Q: What is the target, and where does the binder sit?

A: It is an HTH cro/C1-type domain-containing protein from Prosthecobacter sp., possibly just one domain of it. The site spans several helices and neighboring loops, mixing hydrophobic side chains, polar groups and exposed backbone.

Q: The target sequence is MPFCYFTLKASRTAVRLRKLVQKGFKIRPVTLGQHLRSRRLVLKLTQVQAAERLNTLREHYERWERDEVAPTASFWPRLIGFLGSYPVAVQTPADQVLMARRIMGLSQFAFGRRIQVIAKNVREWEHGVAKPSPAMLAKVQQLVTDTPVVGLAAV

The starting design, a 64-residue minibinder, is MEDNLSDEERRELVRLIEEAKKDPEKIPEAFRLAERLAPKMSPSTWQYIKMIFQGLIQRALRRQ

A model of the two together, with the target as the first chain:
Amino acid sequence: MPFCYFTLKASRTAVRLRKLVQKGFKIRPVTLGQHLRSRRLVLKLTQVQAAERLNTLREHYERWERDEVAPTASFWPRLIGFLGSYPVAVQTPADQVLMARRIMGLSQFAFGRRIQVIAKNVREWEHGVAKPSPAMLAKVQQLVTDTPVVGLAAV
Amino acid sequence: MEDNLSDEERRELVRLIEEAKKDPEKIPEAFRLAERLAPKMSPSTWQYIKMIFQGLIQRALRRQ
């Protein structure tokens, strides 16, 4: 487990990375909260101001930054717009389904209703327990196409 | 930075995608821009863009 972002040799690279951490910089955000904090600081916003842009309370936003609570599905389109991109790796069909659902801001139940499956099927796809059929992936692609573009919303 | 797209590049891509939703004959032009910009996108942004175009193309081909 240890080595995706964290397989750093004890070397010149490790020394450089420790200096950045000492200065309070994150080399690359990994969690949602780290992404939010990094973006907020780039935009020179207080947590109150970031919460206002996301149409939520400061206390709620703070908990997202601390990774204490996951945002509900409905906040994800605004989060993606604020961040300027979707902050999670997308490599598998499971990742694609999760991204599509978050782009749409839907719960697993509501997303399943759009493509006429139960929430359990969506959950199993997102966890990689089952794989959506090509026909189901086509339906997911259509839903994404019909949703206003997010993650490019810097304009 | 994950995405290296300028604001102008982002606006142009969004504009062409939205035009392609309305006019399937615009899909090839929009996709060519997306492919040209893909090296400046994060992998997740590119996956999202590809998913949009897969939906557009499928819909256009069904109408034929």

How certain is what follows?

A: Every structure and binding effect here is computed rather than measured, and may be mistaken.

Q: What does the first step, I52L/L56F/Q58D, do?

A: It is predicted to impair binding. In the binder's third helix, Ile52 and Leu56 originally contact target Thr145, while Gln58 hydrogen-bonds to target Gln141. The variant has no reliable pose, and no single substitution can be blamed. The starting design remains the current lead.

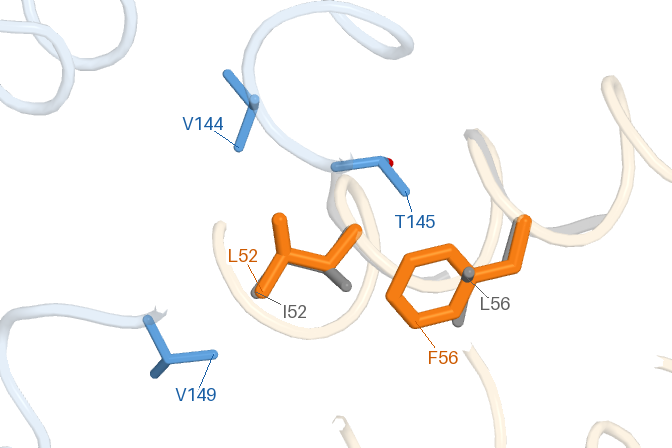
I52L and L56F are overlaid on the earlier pose near target Val144, Thr145 and Val149, with old side chains gray, new ones orange and target residues blue. These views use one predicted model apiece and draw its polar contacts as dashes; the text goes by what most predictions agree on, which may be fewer bonds.

Q: What about M1E/N4R/L5P?

A: Predicted binding is essentially unchanged. In the binder's opening loop, Glu1 gains contact with target Lys26, and Arg4 hydrogen-bonds to the backbone of target Leu83 but nears the like-charged target Arg39. Pro5 makes no lasting contact. Gains and losses may cancel, and none is kept.

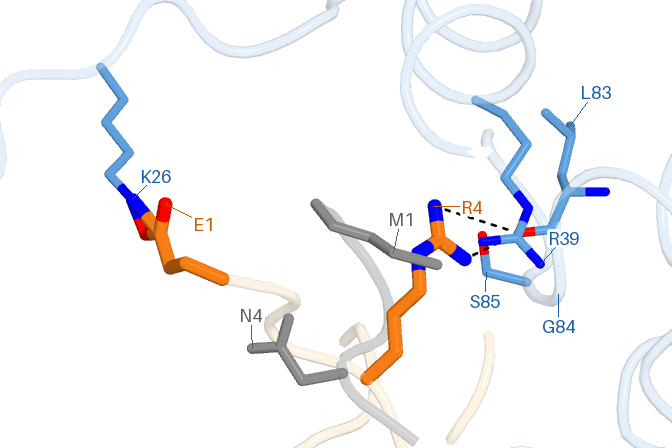
M1E and N4R appear near target Lys26, Arg39 and Leu83, with the old binder overlaid on the new pose.

Q: And N4R/S44G/G55T?

A: Computed binding goes up, making this the current lead. Binder Gly55 offers only a backbone hydrogen bond to target Gln142, whereas Thr55 packs against Gln142 and Thr145 and hydrogen-bonds to the latter. Binder Arg4 and Gly44 add little directly, though binder Ser42 and Thr45 gain hydrogen bonds to the backbone of target Tyr86. Threonine is a plausible contributor, but is not tested alone.

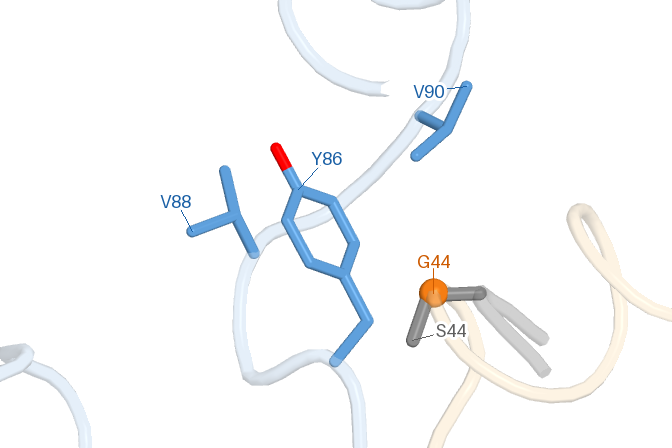
S44G is shown beside target Tyr86, Val88 and Val90.

Q: How does D3N/Q47D/Y48R fare?

A: Predicted binding is sharply reduced, with no dependable pose. In the lead, binder Asp3 only grazes the target, Gln47 rests on target Val90, and Tyr48 lies against target Met99, Ile103, Val144 and Val149. Putting charges on these hydrophobic surfaces is probably costly.

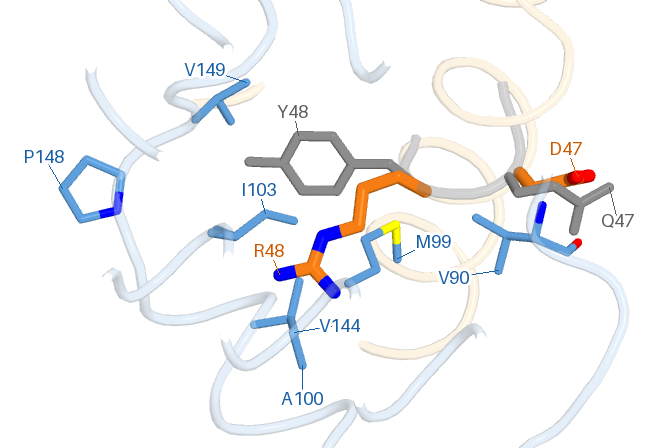
Q47D and Y48R are overlaid on the earlier pose near target Val90, Met99, Ile103 and Val144.

Q: What happens with E2L?

A: It is predicted to improve binding and is carried forward. Binder Glu2 only brushes target Pro29 and Ser38, while Leu2 packs against target His35. A nonpolar side chain seems to give the opening loop a better foothold.

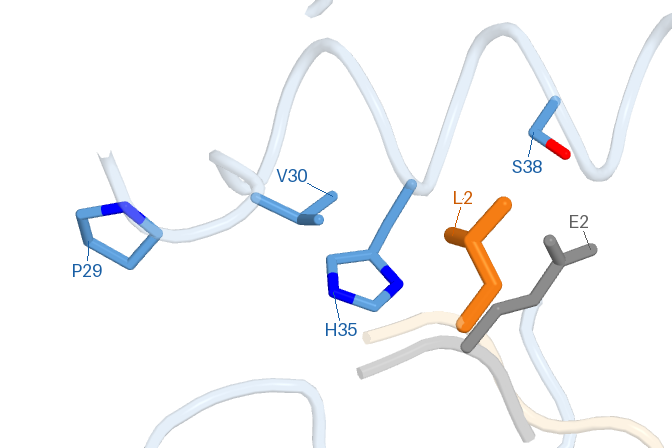
E2L is shown among target Pro29, Val30, His35 and Ser38.

Q: And M1E by itself?

A: Computed binding goes down steeply, so the lead stands. Binder Met1 makes only glancing contact with target Val30, yet the Glu1 variant has no reliable pose. That contact does not explain so large an effect.

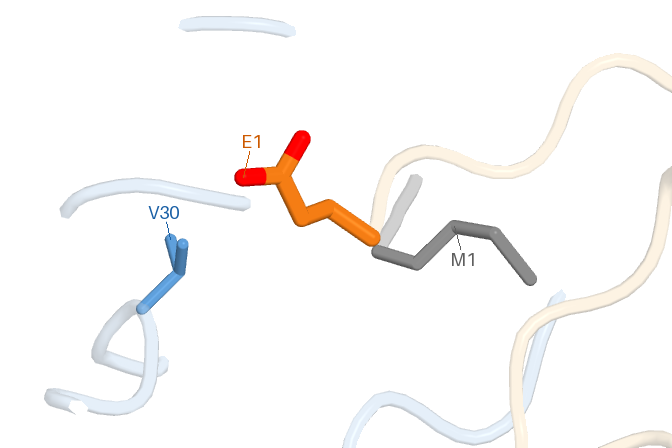
M1E is shown near target Val30.

Q: What does M51I do?

A: Predicted binding is improved, and Ile51 joins the current lead. In the third helix, binder Met51 packs against target Gln96, Met99, Gln141 and Val144, and isoleucine keeps all but Met99. With no contact added, the benefit may come from a less flexible side chain fitting the same spot.

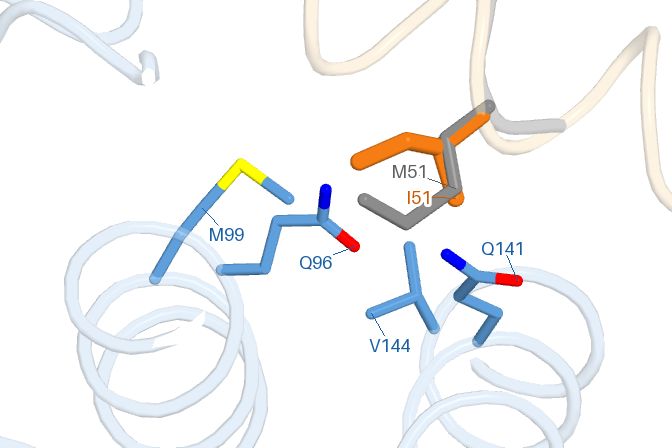
M51I is shown among target Gln96, Met99, Gln141 and Val144.

Q: What about D7Y/R10L/E18L?

A: Together they are predicted to impair binding severely, leaving no trustworthy pose. They remove polar links from the binder's first helix: Asp7's salt bridge to target Arg39, and hydrogen bonds from Arg10 and Glu18 to the backbone of target Gly84 and Val149, respectively. Their separate costs are unresolved.

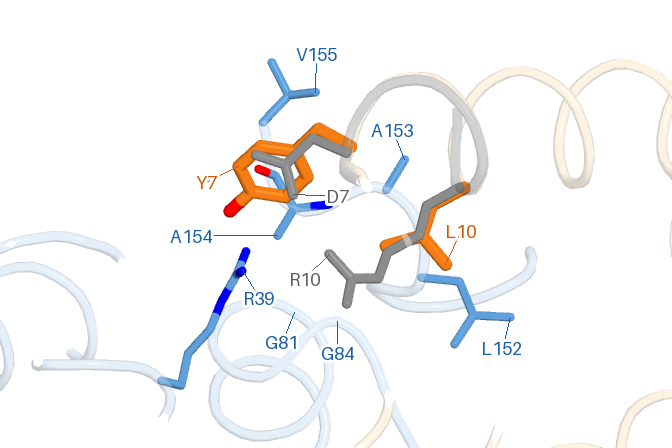
D7Y and R10L are overlaid on the earlier pose near target Arg39, Gly84 and Leu152.

Q: And Q47G?

A: Predicted binding is about the same, and the substitution is not kept. Binder Gln47 packs against target Val90, which glycine hardly reaches, so that packing appears dispensable.

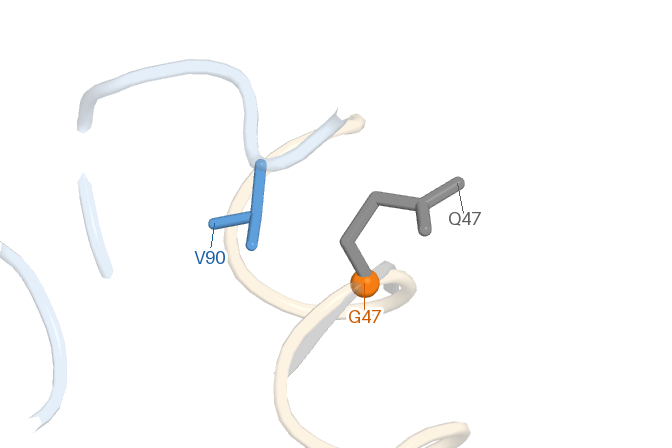
Q47G is shown beside target Val90.

Q: How about Q47H/I51K/I52V?

A: Computed binding goes down sharply, and no clear pose emerges. In the lead, binder Gln47 contacts target Val90, Ile51 sits among target Gln96, Gln141 and Val144, and Ile52 meets target Thr145. Partly burying a lysine at position 51 is a plausible problem, though the other substitutions may contribute.

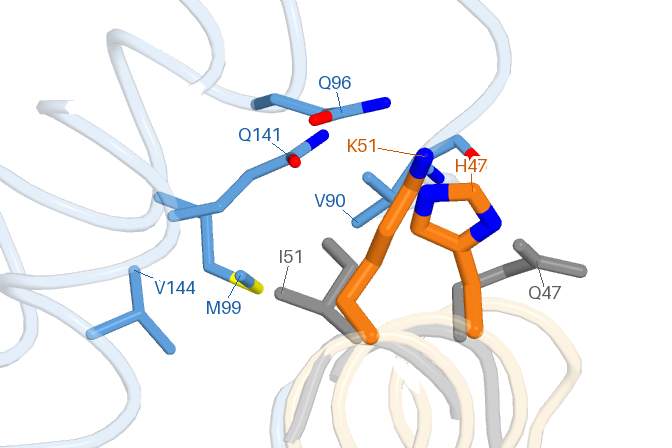
Q47H and I51K are overlaid on the earlier pose near target Val90, Gln96, Gln141 and Val144.

Q: What does D3N do alone?

A: It leaves predicted binding effectively unchanged, so Asp3 stays. Both binder side chains rest on target Ser85. Asn3 adds a hydrogen bond to the backbone of target Gly84, but binder Arg10 loses its own, suggesting an even trade.

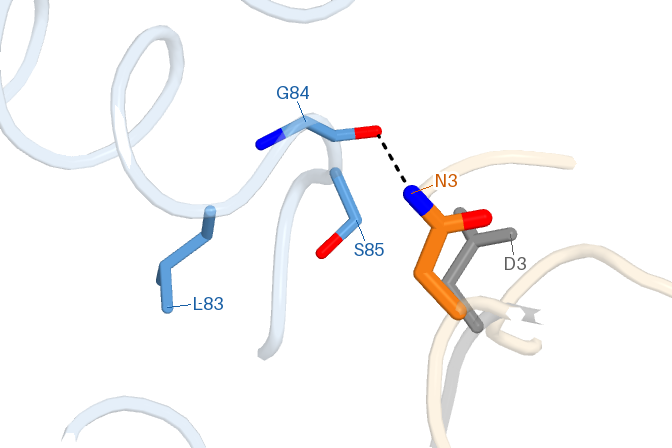
D3N is shown beside target Leu83, Gly84 and Ser85.

Q: And R11N/Y48G/I52V?

A: Predicted binding is greatly reduced, with no reliable pose. Binder Arg11 has no stable contact to lose, and valine shortens the side chain facing target Thr145. Gly48 removes the whole ring covering target Met99, Ile103 and Val144, the likeliest cause, although it is not isolated.

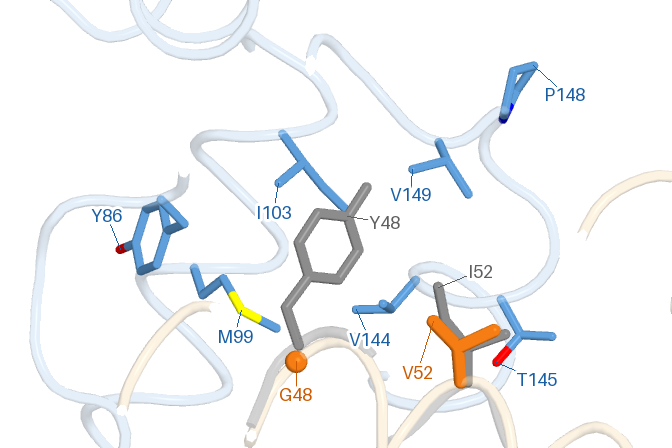
Y48G and I52V are overlaid on the earlier pose near target Met99, Ile103, Val144 and Thr145.

Q: What happens with R10A?

A: It is predicted to impair binding heavily, and the pose becomes uncertain. Despite lying near target Arg39, binder Arg10 hydrogen-bonds to the backbone of target Gly84 and packs against Gly84 and Leu152. This particular lead seems to depend on that long, polar side chain.

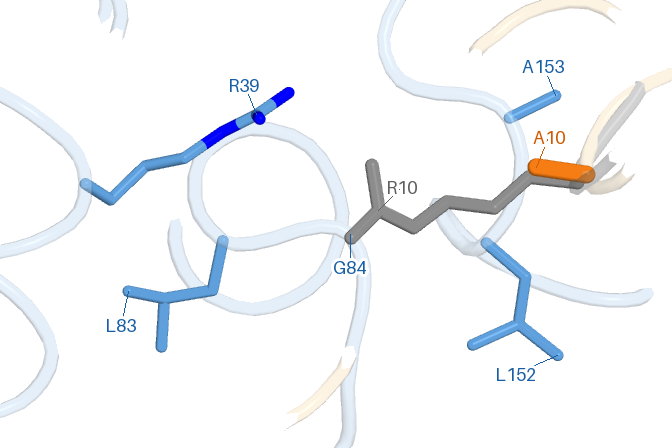
R10A is overlaid on the earlier pose near target Arg39, Gly84 and Leu152.

Q: What about Q58K/L61A/R62A?

A: Computed binding goes up substantially, and this becomes the current lead. None of these positions, late in the third helix, has a lasting contact beforehand, and afterward Lys58 merely skims target Gln141. Elsewhere, binder Val14 gains packing against target Val150, and binder Thr45 forms a backbone-to-backbone hydrogen bond with target Tyr86. Alanine may steady the helix, but direct contacts do not explain the gain.

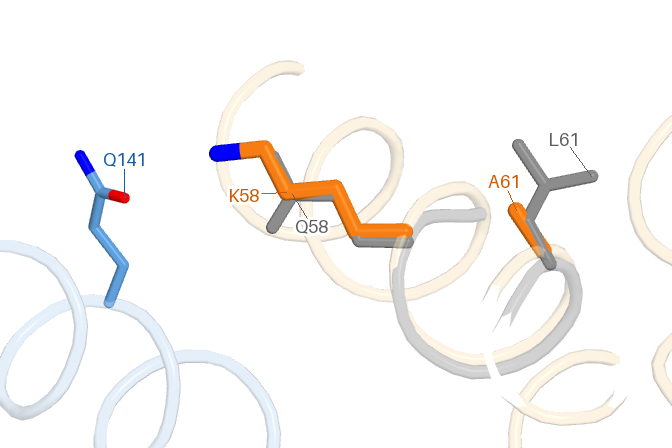
Q58K and L61A are shown with target Gln141.

Q: What does R10A do in this lead?

A: Here predicted binding is roughly unchanged, and Arg10 stays. Binder Ala10 gives up the hydrogen bond to target Gly84 but packs against target Leu152 and Ala153. Binder Asp7 loses its salt bridge, while Tyr48 gains a hydrogen bond to the backbone of target Val150. The need for arginine apparently depends on the rest of the binder.

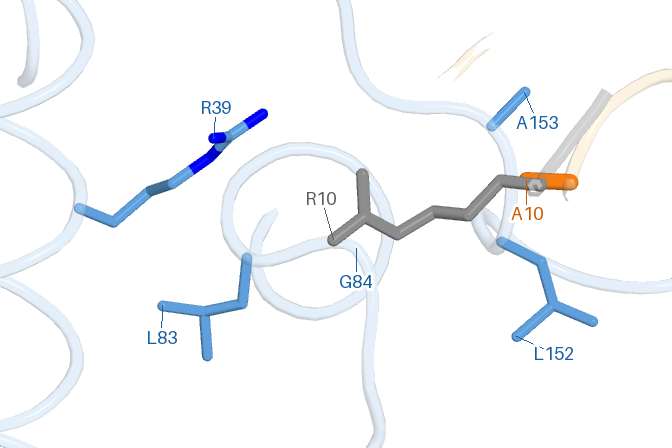
R10A is shown near target Arg39, Gly84, Leu152 and Ala153.

Q: And M1E in this lead?

A: Computed binding holds about level, and the substitution is not adopted. Binder Met1 has no persistent contact, whereas Glu1 rests against target Val30. The earlier penalty therefore seems specific to that design rather than a general objection to glutamate here.

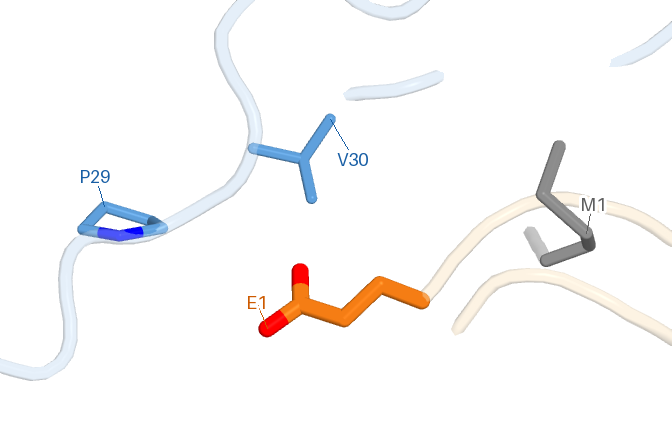
M1E appears near target Pro29 and Val30, with the old binder overlaid on the new pose.

Q: How does E18D fare?

A: Predicted binding is reduced. Binder Glu18 hydrogen-bonds to the backbone of target Val149, while Asp18 makes no stable contact, and binder Val14 loses its packing against target Val150. The charge is the same, so the shorter reach probably matters.

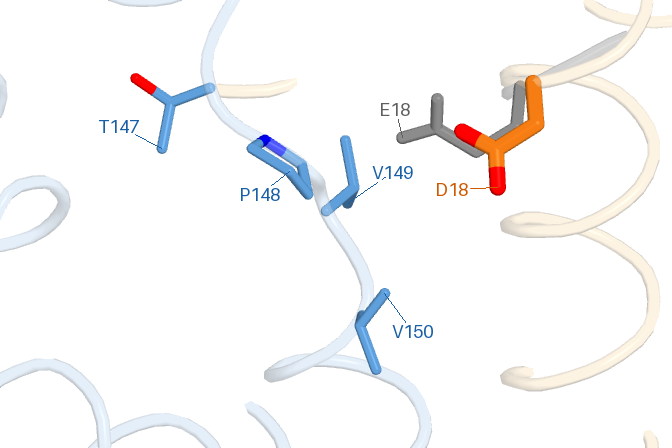
E18D is shown near target Thr147, Pro148, Val149 and Val150.

Q: And F53I?

A: Predicted binding is virtually unchanged, and the lead stands. Neither side chain at this third-helix position holds a contact with the target. Binder Gln47 loses a hydrogen bond to the backbone of target Val90, at no evident cost.

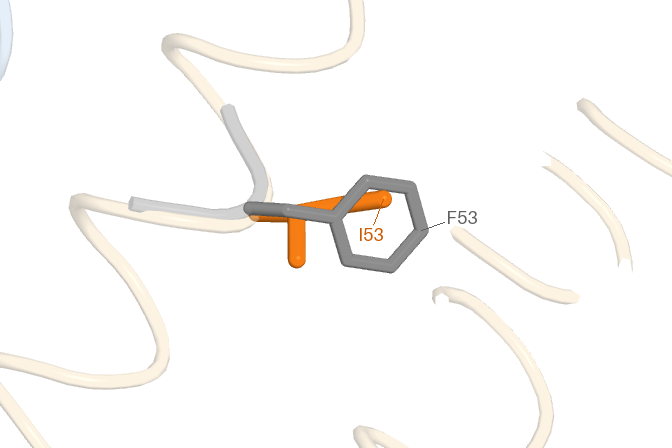
F53I is shown with no target residue close enough to draw.

Q: Which design is best overall?

A: The one carrying E2L/N4R/S44G/M51I/G55T/Q58K/L61A/R62A. Its predicted binding is greatly improved over the start, and its modelled interface is confident.

Its sequence is MLDRLSDEERRELVRLIEEAKKDPEKIPEAFRLAERLAPKMSPGTWQYIKIIFQTLIKRAAARQ

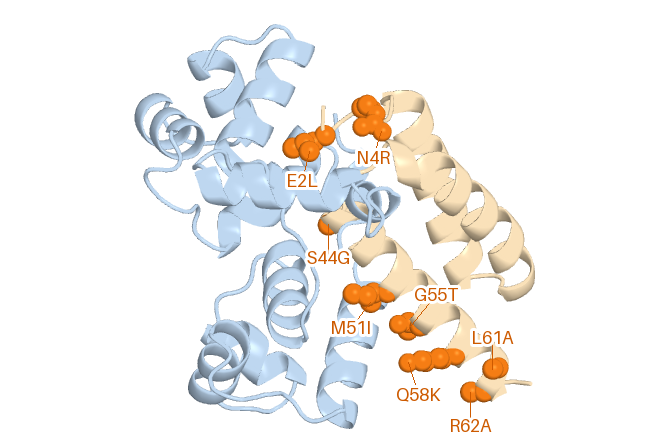
The final complex is shown with the target pale blue, the binder pale orange and side chains that differ from the start as orange spheres.

Q: What does this target want from a binder?

A: The predictions favor a third helix with a large ring, Tyr48, over target Met99, Ile103 and Val144, and a branched hydrophobic residue, Ile51, beside it. Binder Ile52, Thr55 and Leu56 gather around target Thr145, with threonine adding a hydrogen bond, while binder Arg59 pairs with target Asp146. Lys58, Ala61 and Ala62 are favored as a set.

Around this core, they favor nonpolar binder Leu2 against target Val30 and His35, and Val14 against target Val149 and Val150. Binder Asp7 pairs with target Arg39. Polar groups meet exposed target backbone: binder Glu18 at Val149, Lys21 at Thr145 and Thr147, and Ser42 and Thr45 at Tyr86.

They disfavor shortening binder Glu18 and, judging from combined substitutions, putting charge at 48 or 51, removing the ring at 48, or stripping several polar links from the first helix. Binder positions 3, 47 and 53 tolerate the single substitutions tried, while tolerance at 1 and 10 depends on the surrounding design.